Minibinder design against an RTX toxin-activating lysine-acyltransferase

A cysteine just beyond two consecutive prolines marks the binding site on the target, an RTX toxin-activating lysine-acyltransferase from Pseudomonadota. The binder is a 63-residue miniprotein. All structures and effects on binding described here are computed, and none has been checked by experiment.

Target sequence: MHFGNLEIIAPEQFDEPWNEATVFGSAVWLWMQSAVHRDAPLHTLSALLLPAIKQRQFMLASEQGTPVFYMAWMNLSAEAERRYLDNPPVCMPEADWNSGERLWISDWVAPFGHTRQLSKLVLGRLWAQRIGRHLGHRGNERGLSVKTWQGIGVLPAEARAWFATHPLLQVS

Starting binder sequence: MILFSRSQIDWFARQARRRLKKGEELSFRELDDGDVRITISSDKSSRRYTFRKKDDTYTLEIQ

Computed backbone of the complex, before any changes:
């Protein structure tokens, strides 16, 4: 699939041929350009990259054959969500990645400045009817914050209702 | 199951520090038997990551 000058691989949305090893290699290439990713040990990629790729829960964008953007997501149960909020992502069992209906962007790698462009594609087209969350960092580097998002086709009242019925569980 | 080297536990500790919530503290201990233990605790809760040593590698247990 093409979106402007971008070549998009998104197997959940488009039934086009793709190669698992090519996507894996492209994601690693992008991780090397990212300060928060490049230190990850190679052996952890089986927990951090492969579950999304094997389950088709990713999107890869390339510009003139060069990877420029990778994102991945999880579909969490409430219990898997609690684990995700409490622990480093490498601790997530593979089964958690598709365990429920709570959609989380788990990885967003845009080292060359494509975030605004790809946000338009994701929220305006691919996930126009979806609602979800992601983790963000505070500007002071202390703790993570939970951020919400919704597709362009979702009414604010619908989003509020969905989050009201899917609250974050408190750790007891 | 992910196997860790000793240096990869240091990477894990950095990831765990990024997950610290307000009021939580992280402690890192090498035990006499060679196991490594990371504890994140607060007034309200604690969680522990124990890396059990077997030969040259470690397996993670969360408690």
């Amino acid at each position: 699939m093409h979106f402007g000058n971008l070549e998009i691989i998104a197997p959940e949305q488009f039934d086009e041929p793709w190669n698992e090893a090519t996507v894996f290699g492209s994601a690693v290439w992008l991780w090397m350009q990212s300060a928060v990713h490049r230190d990850a040990p190679l052996h952890t990629l089986s927990a951090l990259l492969l579950p999304a790729i094997k389950q088709r829960q990713f999107m890869l964008a390339s510009e003139q054959g060069t990877p420029v953007f990778y994102m991945a997501w999880m579909n969490l149960s409430a219990e898997a969500e609690r684990r995700y909020l409490d622990n480093p992502p490498v601790c997530m069992p593979e089964a958690d990645w598709n365990s429920g209906e709570r959609l989380w962007i788990s990885d967003w790698v845009a080292p060359f400045g494509h975030t605004r462009q790809l946000s338009k594609l994701v929220l305006g087209r691919l996930w126009a009817q979806r609602i979800g969350r992601h983790l963000g960092h505070r500007g002071n580097e202390r703790g993570l914050s939970v951020k919400t998002w919704q597709g362009i086709g979702v009414l604010p009242a619908e989003a509020r209702a969905w989050f009201a019925t899917h609250p974050l569980l408190q750790v007891s | 199951m992910i196997l860790f080297s000793r240096s990869q536990i240091d990477w894990f500790a950095r990831q765990a520090r990024r997950r610290l919530k307000k009021g939580e503290e992280l402690s890192f201990r090498e035990l006499d038997d060679g196991d490594v233990r990371i504890t994140i605790s607060s007034d309200k809760s604690s969680r522990r990551y124990t890396f059990r040593k077997k030969d040259d590698t470690y397996t993670l247990e969360i408690q």

Each candidate makes changes to the binder and is compared with the best design so far, initially the starting sequence. Changes carry forward only where stated.

1. With phenylalanine in place of both Leu3 and Tyr49, the predicted effect is strongly negative. In the starting design, Leu3 makes a backbone hydrogen bond to target His43, while Tyr49, on the third strand, lies against target Asn87 and Pro88 and hydrogen bonds to the former. The candidate cannot be placed reliably on the target. Losing the tyrosine hydroxyl may matter, but the two changes are not separated.

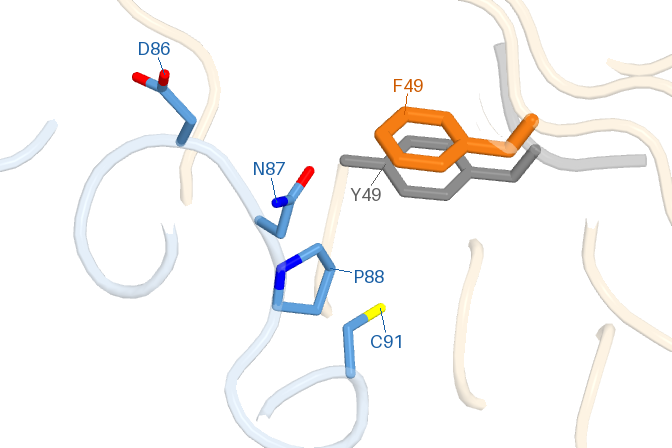
Phenylalanine (orange) in place of Tyr49 (gray), with target Asp86, Asn87, Pro88 and Cys91 (blue). Throughout, dashed lines are the polar contacts of just the one model drawn; the text counts only contacts that most of the models share.

2. Alanine in place of both Phe4 and Leu20 is predicted to be neutral. These loop residues only graze the target, at His43 and Gly143 respectively. Ala4 has no stable contact, Ala20 stays marginal, and small gains and losses occur elsewhere. Neither large side chain appears essential.

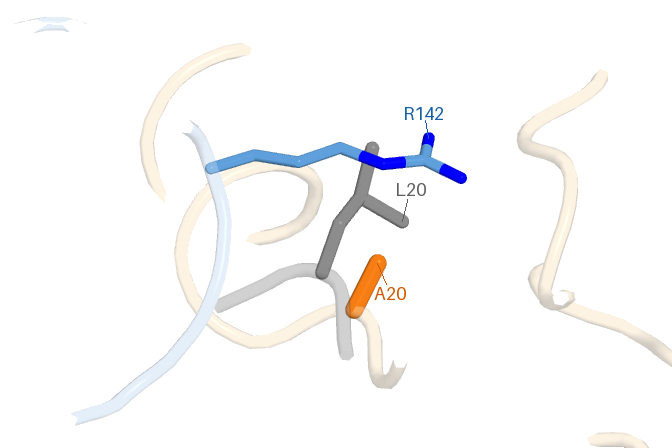
Alanine in place of Leu20, with target Arg142.

3. Valine in place of Ile9 and tyrosine in place of Arg52 have a negative predicted effect. Neither original residue, in the helix and third strand respectively, touches the target consistently, and the candidate's placement is uncertain. The contacts do not explain this result.

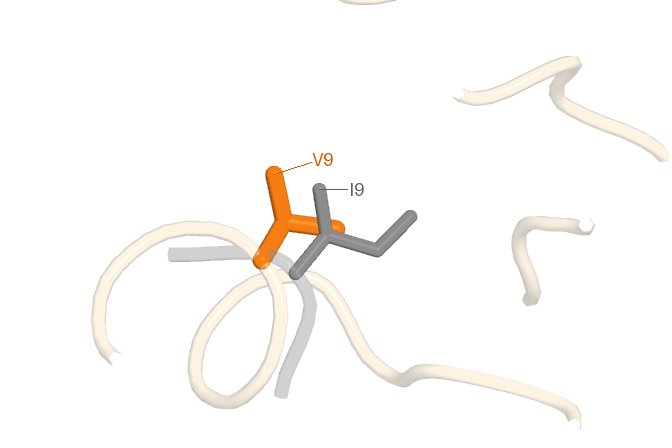
Valine in place of Ile9, with no target residue near enough to show.

4. Leucine in place of Trp11, with methionine in place of Arg19, is predicted to be highly deleterious. From the helix, Trp11 covers target Asp39, Ala40, Pro41, Thr44, Leu48 and Val90, and Arg19 hydrogen bonds to the backbone of target Asn87. No dependable binding arrangement emerges for the candidate. Leucine offers less surface and methionine has no side-chain donor, so either could be responsible.

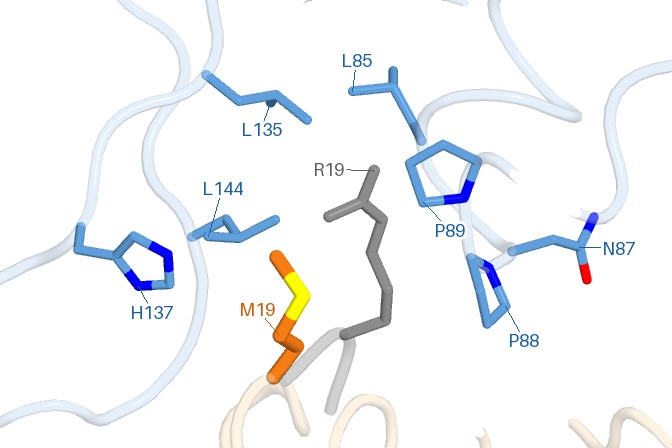
Methionine in place of Arg19, overlaid on the earlier design's pose, with target Asn87, Pro88, Pro89 and His137.

5. For glutamate in place of Gln8, lysine in place of Asp10 and arginine in place of Leu20, the predicted effect is strongly positive. In the helix, Glu8 retains the packing against target Pro41 and His43 and the hydrogen bond to His43, while position 10 still has no lasting contact. Arg20 turns a marginal loop contact into a backbone-to-backbone hydrogen bond with target Leu144. That bond may help anchor the loop, though no single change can take the credit. All three carry forward.

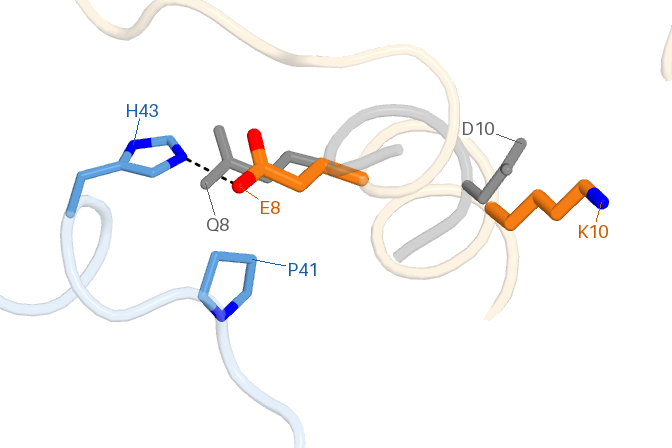
Glutamate in place of Gln8 and lysine in place of Asp10, with target Pro41 and His43.

6. Valine in place of Trp11 and tyrosine in place of Lys21 are predicted to be strongly deleterious. Of the broad target patch under the tryptophan, valine reaches only Asp39. In the loop, Tyr21 trades a salt bridge with target Asp86 for a hydrogen bond to the backbone of target Leu85 and packing against Leu135 and Leu144. Binder Tyr49 also loses its bond to target Asn87. The new contacts apparently cannot offset these losses.

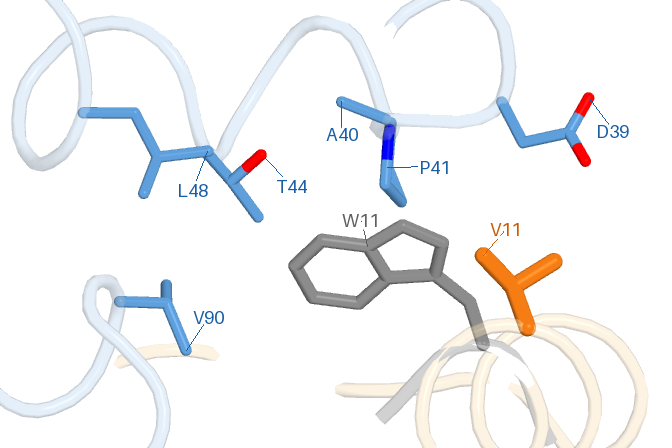
Valine in place of Trp11, with target Asp39, Ala40, Pro41, Thr44, Leu48 and Val90.

7. Arginine in place of Lys22 and aspartate in place of Gln63 leave predicted binding about the same. Neither original residue engages the target steadily. Arg22 merely brushes target Arg142 and the terminal Asp63 finds no partner, consistent with both positions being peripheral.

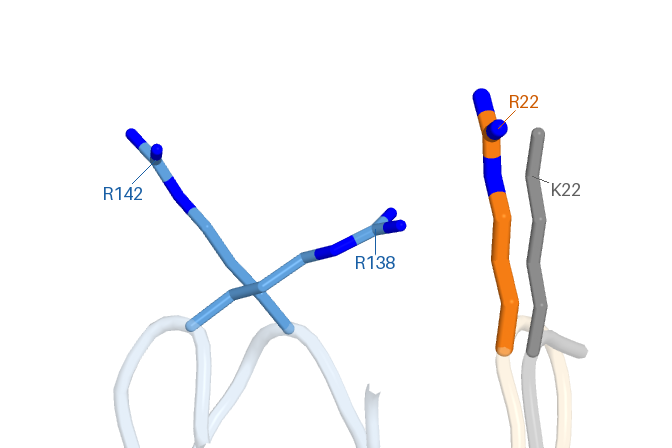
Arginine in place of Lys22, with target Arg138 and Arg142.

8. With asparagine in place of Phe12 and isoleucine in place of Arg18, the predicted effect is sharply negative. Both sit in the helix, where Phe12 rests on target Pro88, Val90 and Cys91, and Arg18 on target Val36. The candidate has no reliable placement. A small polar amide is plausibly a poor match for the nonpolar patch around the cysteine, although Ile18 may contribute.

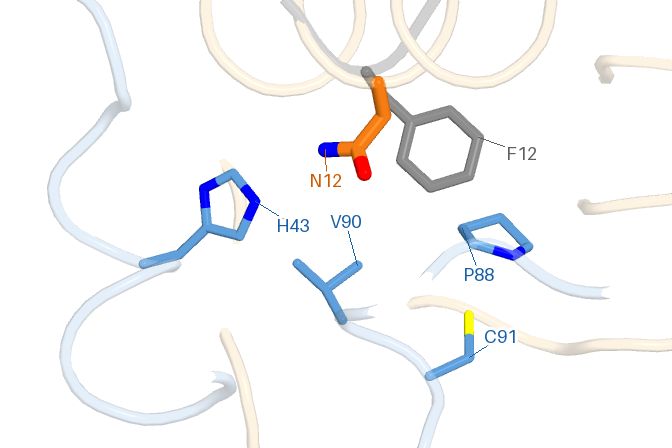
Asparagine in place of Phe12, with target His43, Pro88, Val90 and Cys91.

9. Leucine in place of Arg19, together with glutamine in place of Tyr49, is predicted to be highly deleterious. In the best design so far, Arg19 hydrogen bonds to the target backbone at Tyr84 and Asn87, and Tyr49 bonds to target Asn87 and the Asp86 backbone. The new contacts are too uncertain to describe. Removing both the donors at binder position 19 and the ring at 49 probably undermines the same stretch of interface.

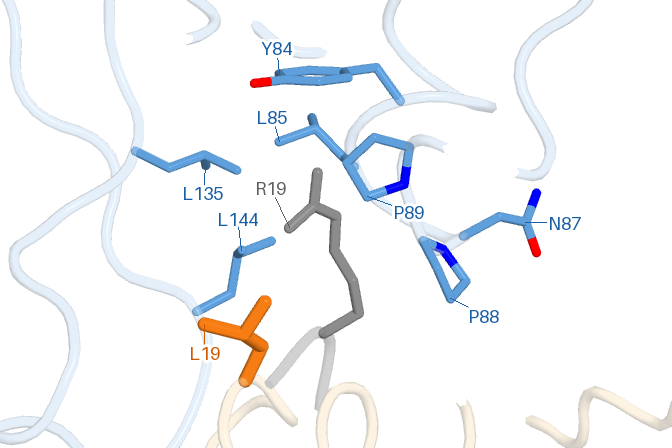
Leucine in place of Arg19, overlaid on the earlier design's pose, with target Tyr84, Asn87, Pro88 and Pro89.

10. Glycine in place of Arg14 and asparagine in place of Arg19 are predicted to be neutral. Gly14 gives up the helix's salt bridge with target Asp39. Asn19 loses the bond to target Tyr84 but keeps the one to the Asn87 backbone, and both it and binder Arg18 gain hydrogen bonds to target His137. A shorter polar side chain thus seems workable at position 19, perhaps because the new bonds compensate.

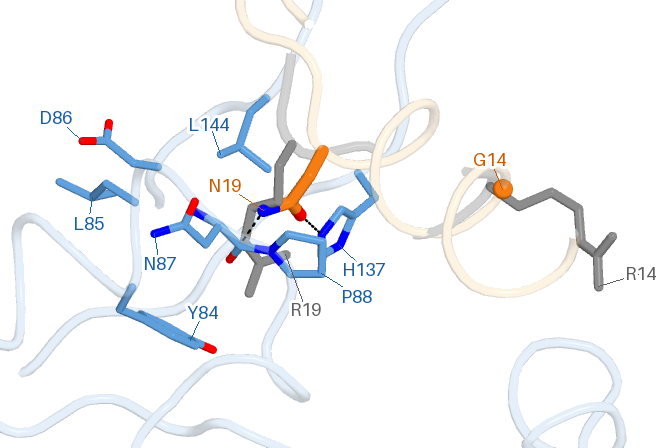
Asparagine in place of Arg19 and glycine in place of Arg14, with target Tyr84, Asn87 and His137.

11. For isoleucine in place of Leu3, asparagine in place of Arg19 and arginine in place of Lys22, the predicted effect is negligible. Loop residues Ile3 and Arg22 only skim the target. Asn19 again bonds to target His137 and the Asn87 backbone, supporting the idea that hydrogen bonding matters more here than charge.

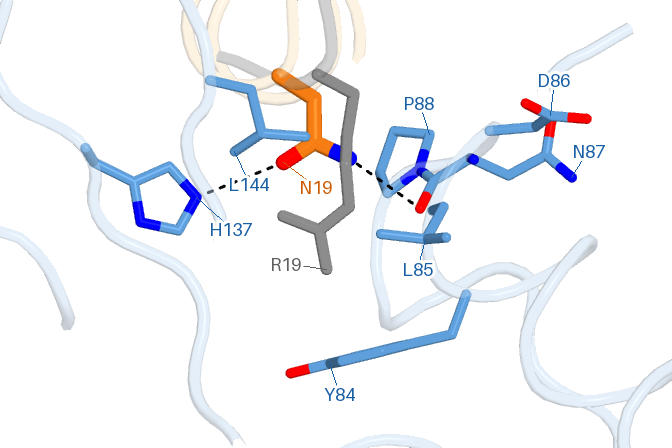
Asparagine in place of Arg19, with target Tyr84, Asn87 and His137.

12. Methionine in place of Gln15, with isoleucine in place of Leu60, is predicted to be neutral. Met15 packs from the helix against target Pro88 as glutamine does, suggesting that the amide is dispensable. Position 60, on the fourth strand, stays in glancing contact with target Cys91.

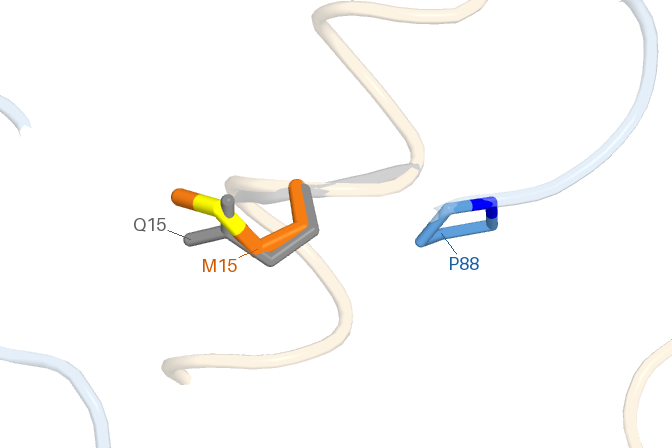
Methionine in place of Gln15, with target Pro88.

13. Leucine in place of Ile2 and arginine in place of Lys21 are predicted to be beneficial. Where Ile2 only grazes target His43, Ala47 and Val90, Leu2 settles against His43 and Thr44. Arg21 preserves the salt bridge with target Asp86. Closer packing or the broader charged group of arginine could explain the gain, and both changes carry forward.

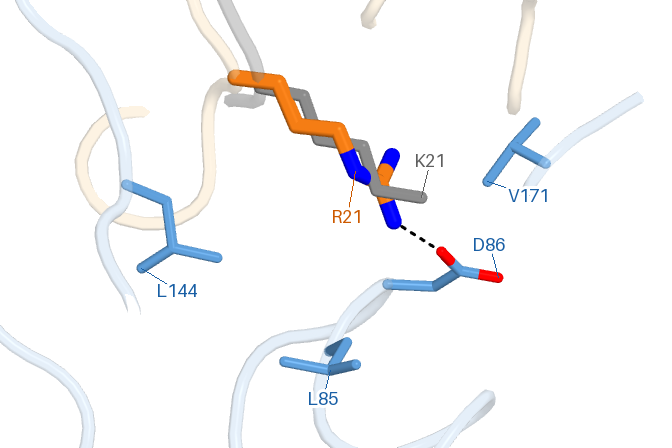
Arginine in place of Lys21, with target Leu85, Asp86, Leu144 and Val171.

14. With serine in place of Leu3 and aspartate in place of Lys22, the predicted effect is neutral. Ser3 keeps the hydrogen bond to target His43, presumably because it comes from the binder backbone. Position 22 shifts its faint contact from target Arg142 and Gly143 to Arg138. Elsewhere, binder Arg18 gains a bond to target His137, and binder Leu2 stops packing against His43.

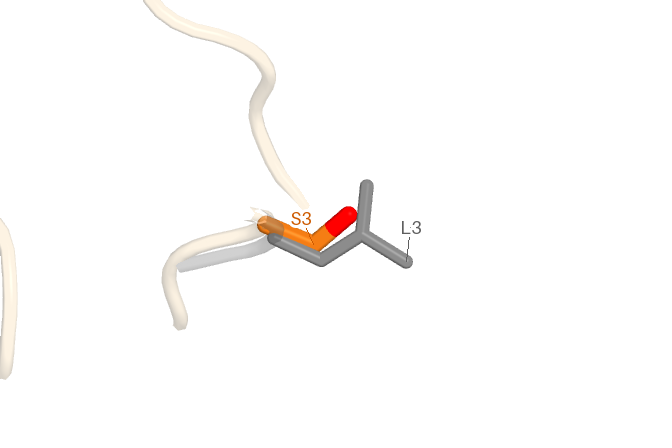
Serine in place of Leu3, with no target residue near enough to show.

15. Asparagine in place of Leu2 and threonine in place of Glu8 have a negative predicted effect. Thr8 maintains the packing and hydrogen bond of glutamate. Asn2, however, loses hold of target His43 and Thr44, and the backbone bond from binder Leu3 disappears. This suggests a loosened N-terminal loop, without ruling out a cost from threonine.

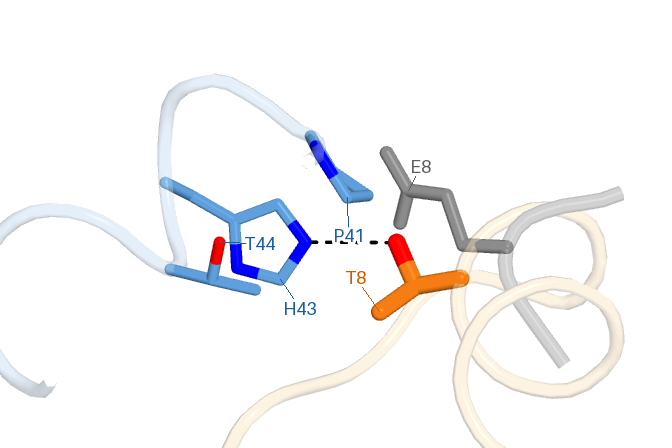
Threonine in place of Glu8, with target Pro41, His43 and Thr44.

16. Tryptophan in place of Tyr49, with valine in place of Leu60, is predicted to be beneficial. Trp49 still lies against target Asn87 and Pro88 and hydrogen bonds to Asn87, but loses the bond to the Asp86 backbone. Val60 withdraws from target Cys91, and binder Leu2 no longer packs against target His43. The contacts alone do not explain the gain, though the larger ring may fit more closely. Both changes carry forward.

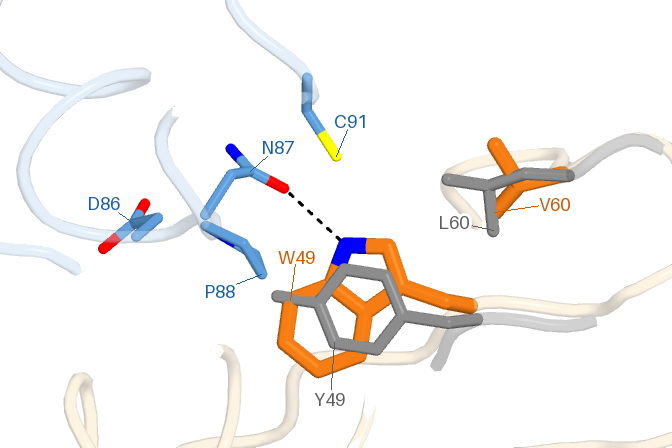
Tryptophan in place of Tyr49 and valine in place of Leu60, with target Asp86, Asn87, Pro88 and Cys91.

17. For aspartate in place of Phe4 and lysine in place of Glu8, the predicted effect is strongly negative. Asp4 loses light contacts with target His43 and Thr44. Lys8 still rests on target Pro41 and His43 but makes no hydrogen bond, and the backbone bond to His43 shifts from binder Leu3 to Leu2. Unlike glutamine, glutamate and threonine, lysine has no side-chain acceptor, which may be the difficulty, although Asp4 could share responsibility.

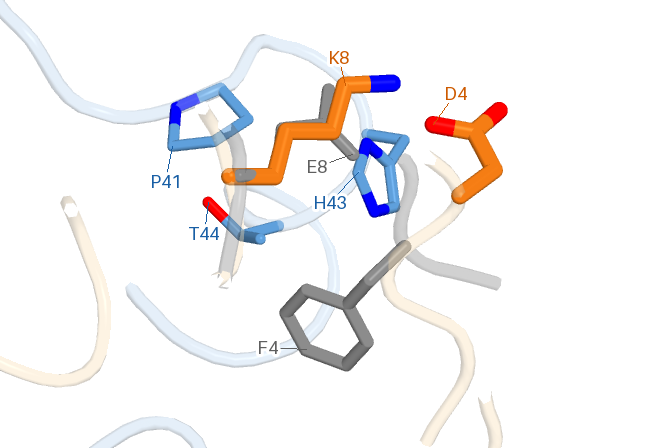
Lysine in place of Glu8 and aspartate in place of Phe4, with target Pro41, His43 and Thr44.

The best design overall is candidate 16. It differs from the start by Leu2, Glu8, Lys10, Arg20, Arg21, Trp49 and Val60. Their combined predicted effect is strongly positive, and the interface is modeled with confidence.

Final binder sequence: MLLFSRSEIKWFARQARRRRRKGEELSFRELDDGDVRITISSDKSSRRWTFRKKDDTYTVEIQ

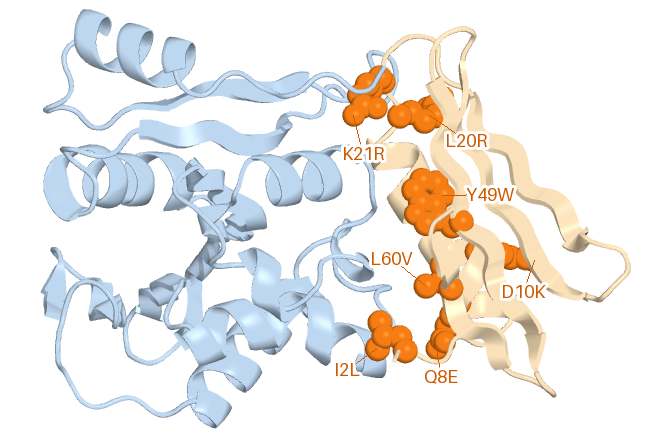
The final complex, with the target pale blue, the binder pale orange and the side chains that differ from the start as orange spheres.

The predictions favor large aromatic residues on the binder helix: Trp11 over the target patch around Pro41, and Phe12 against target Pro88, Val90 and Cys91. At binder position 49 they favor a ring that can also hydrogen bond to target Asn87, such as tryptophan or tyrosine.

Around this core, the favored binder has an acceptor such as glutamate at position 8 for target His43, arginine or asparagine at 19 for the target Asn87 backbone, and a positive charge at 21 for target Asp86. Binder Leu2 and Arg20 accompany predicted gains, while positions 15 and 22 appear tolerant. Since the changes come in combinations, the cautions are inferences: avoid smaller side chains at binder positions 11 and 12, nonpolar ones at 19, asparagine at 2, lysine at 8, and loss of either the ring or the donor at 49.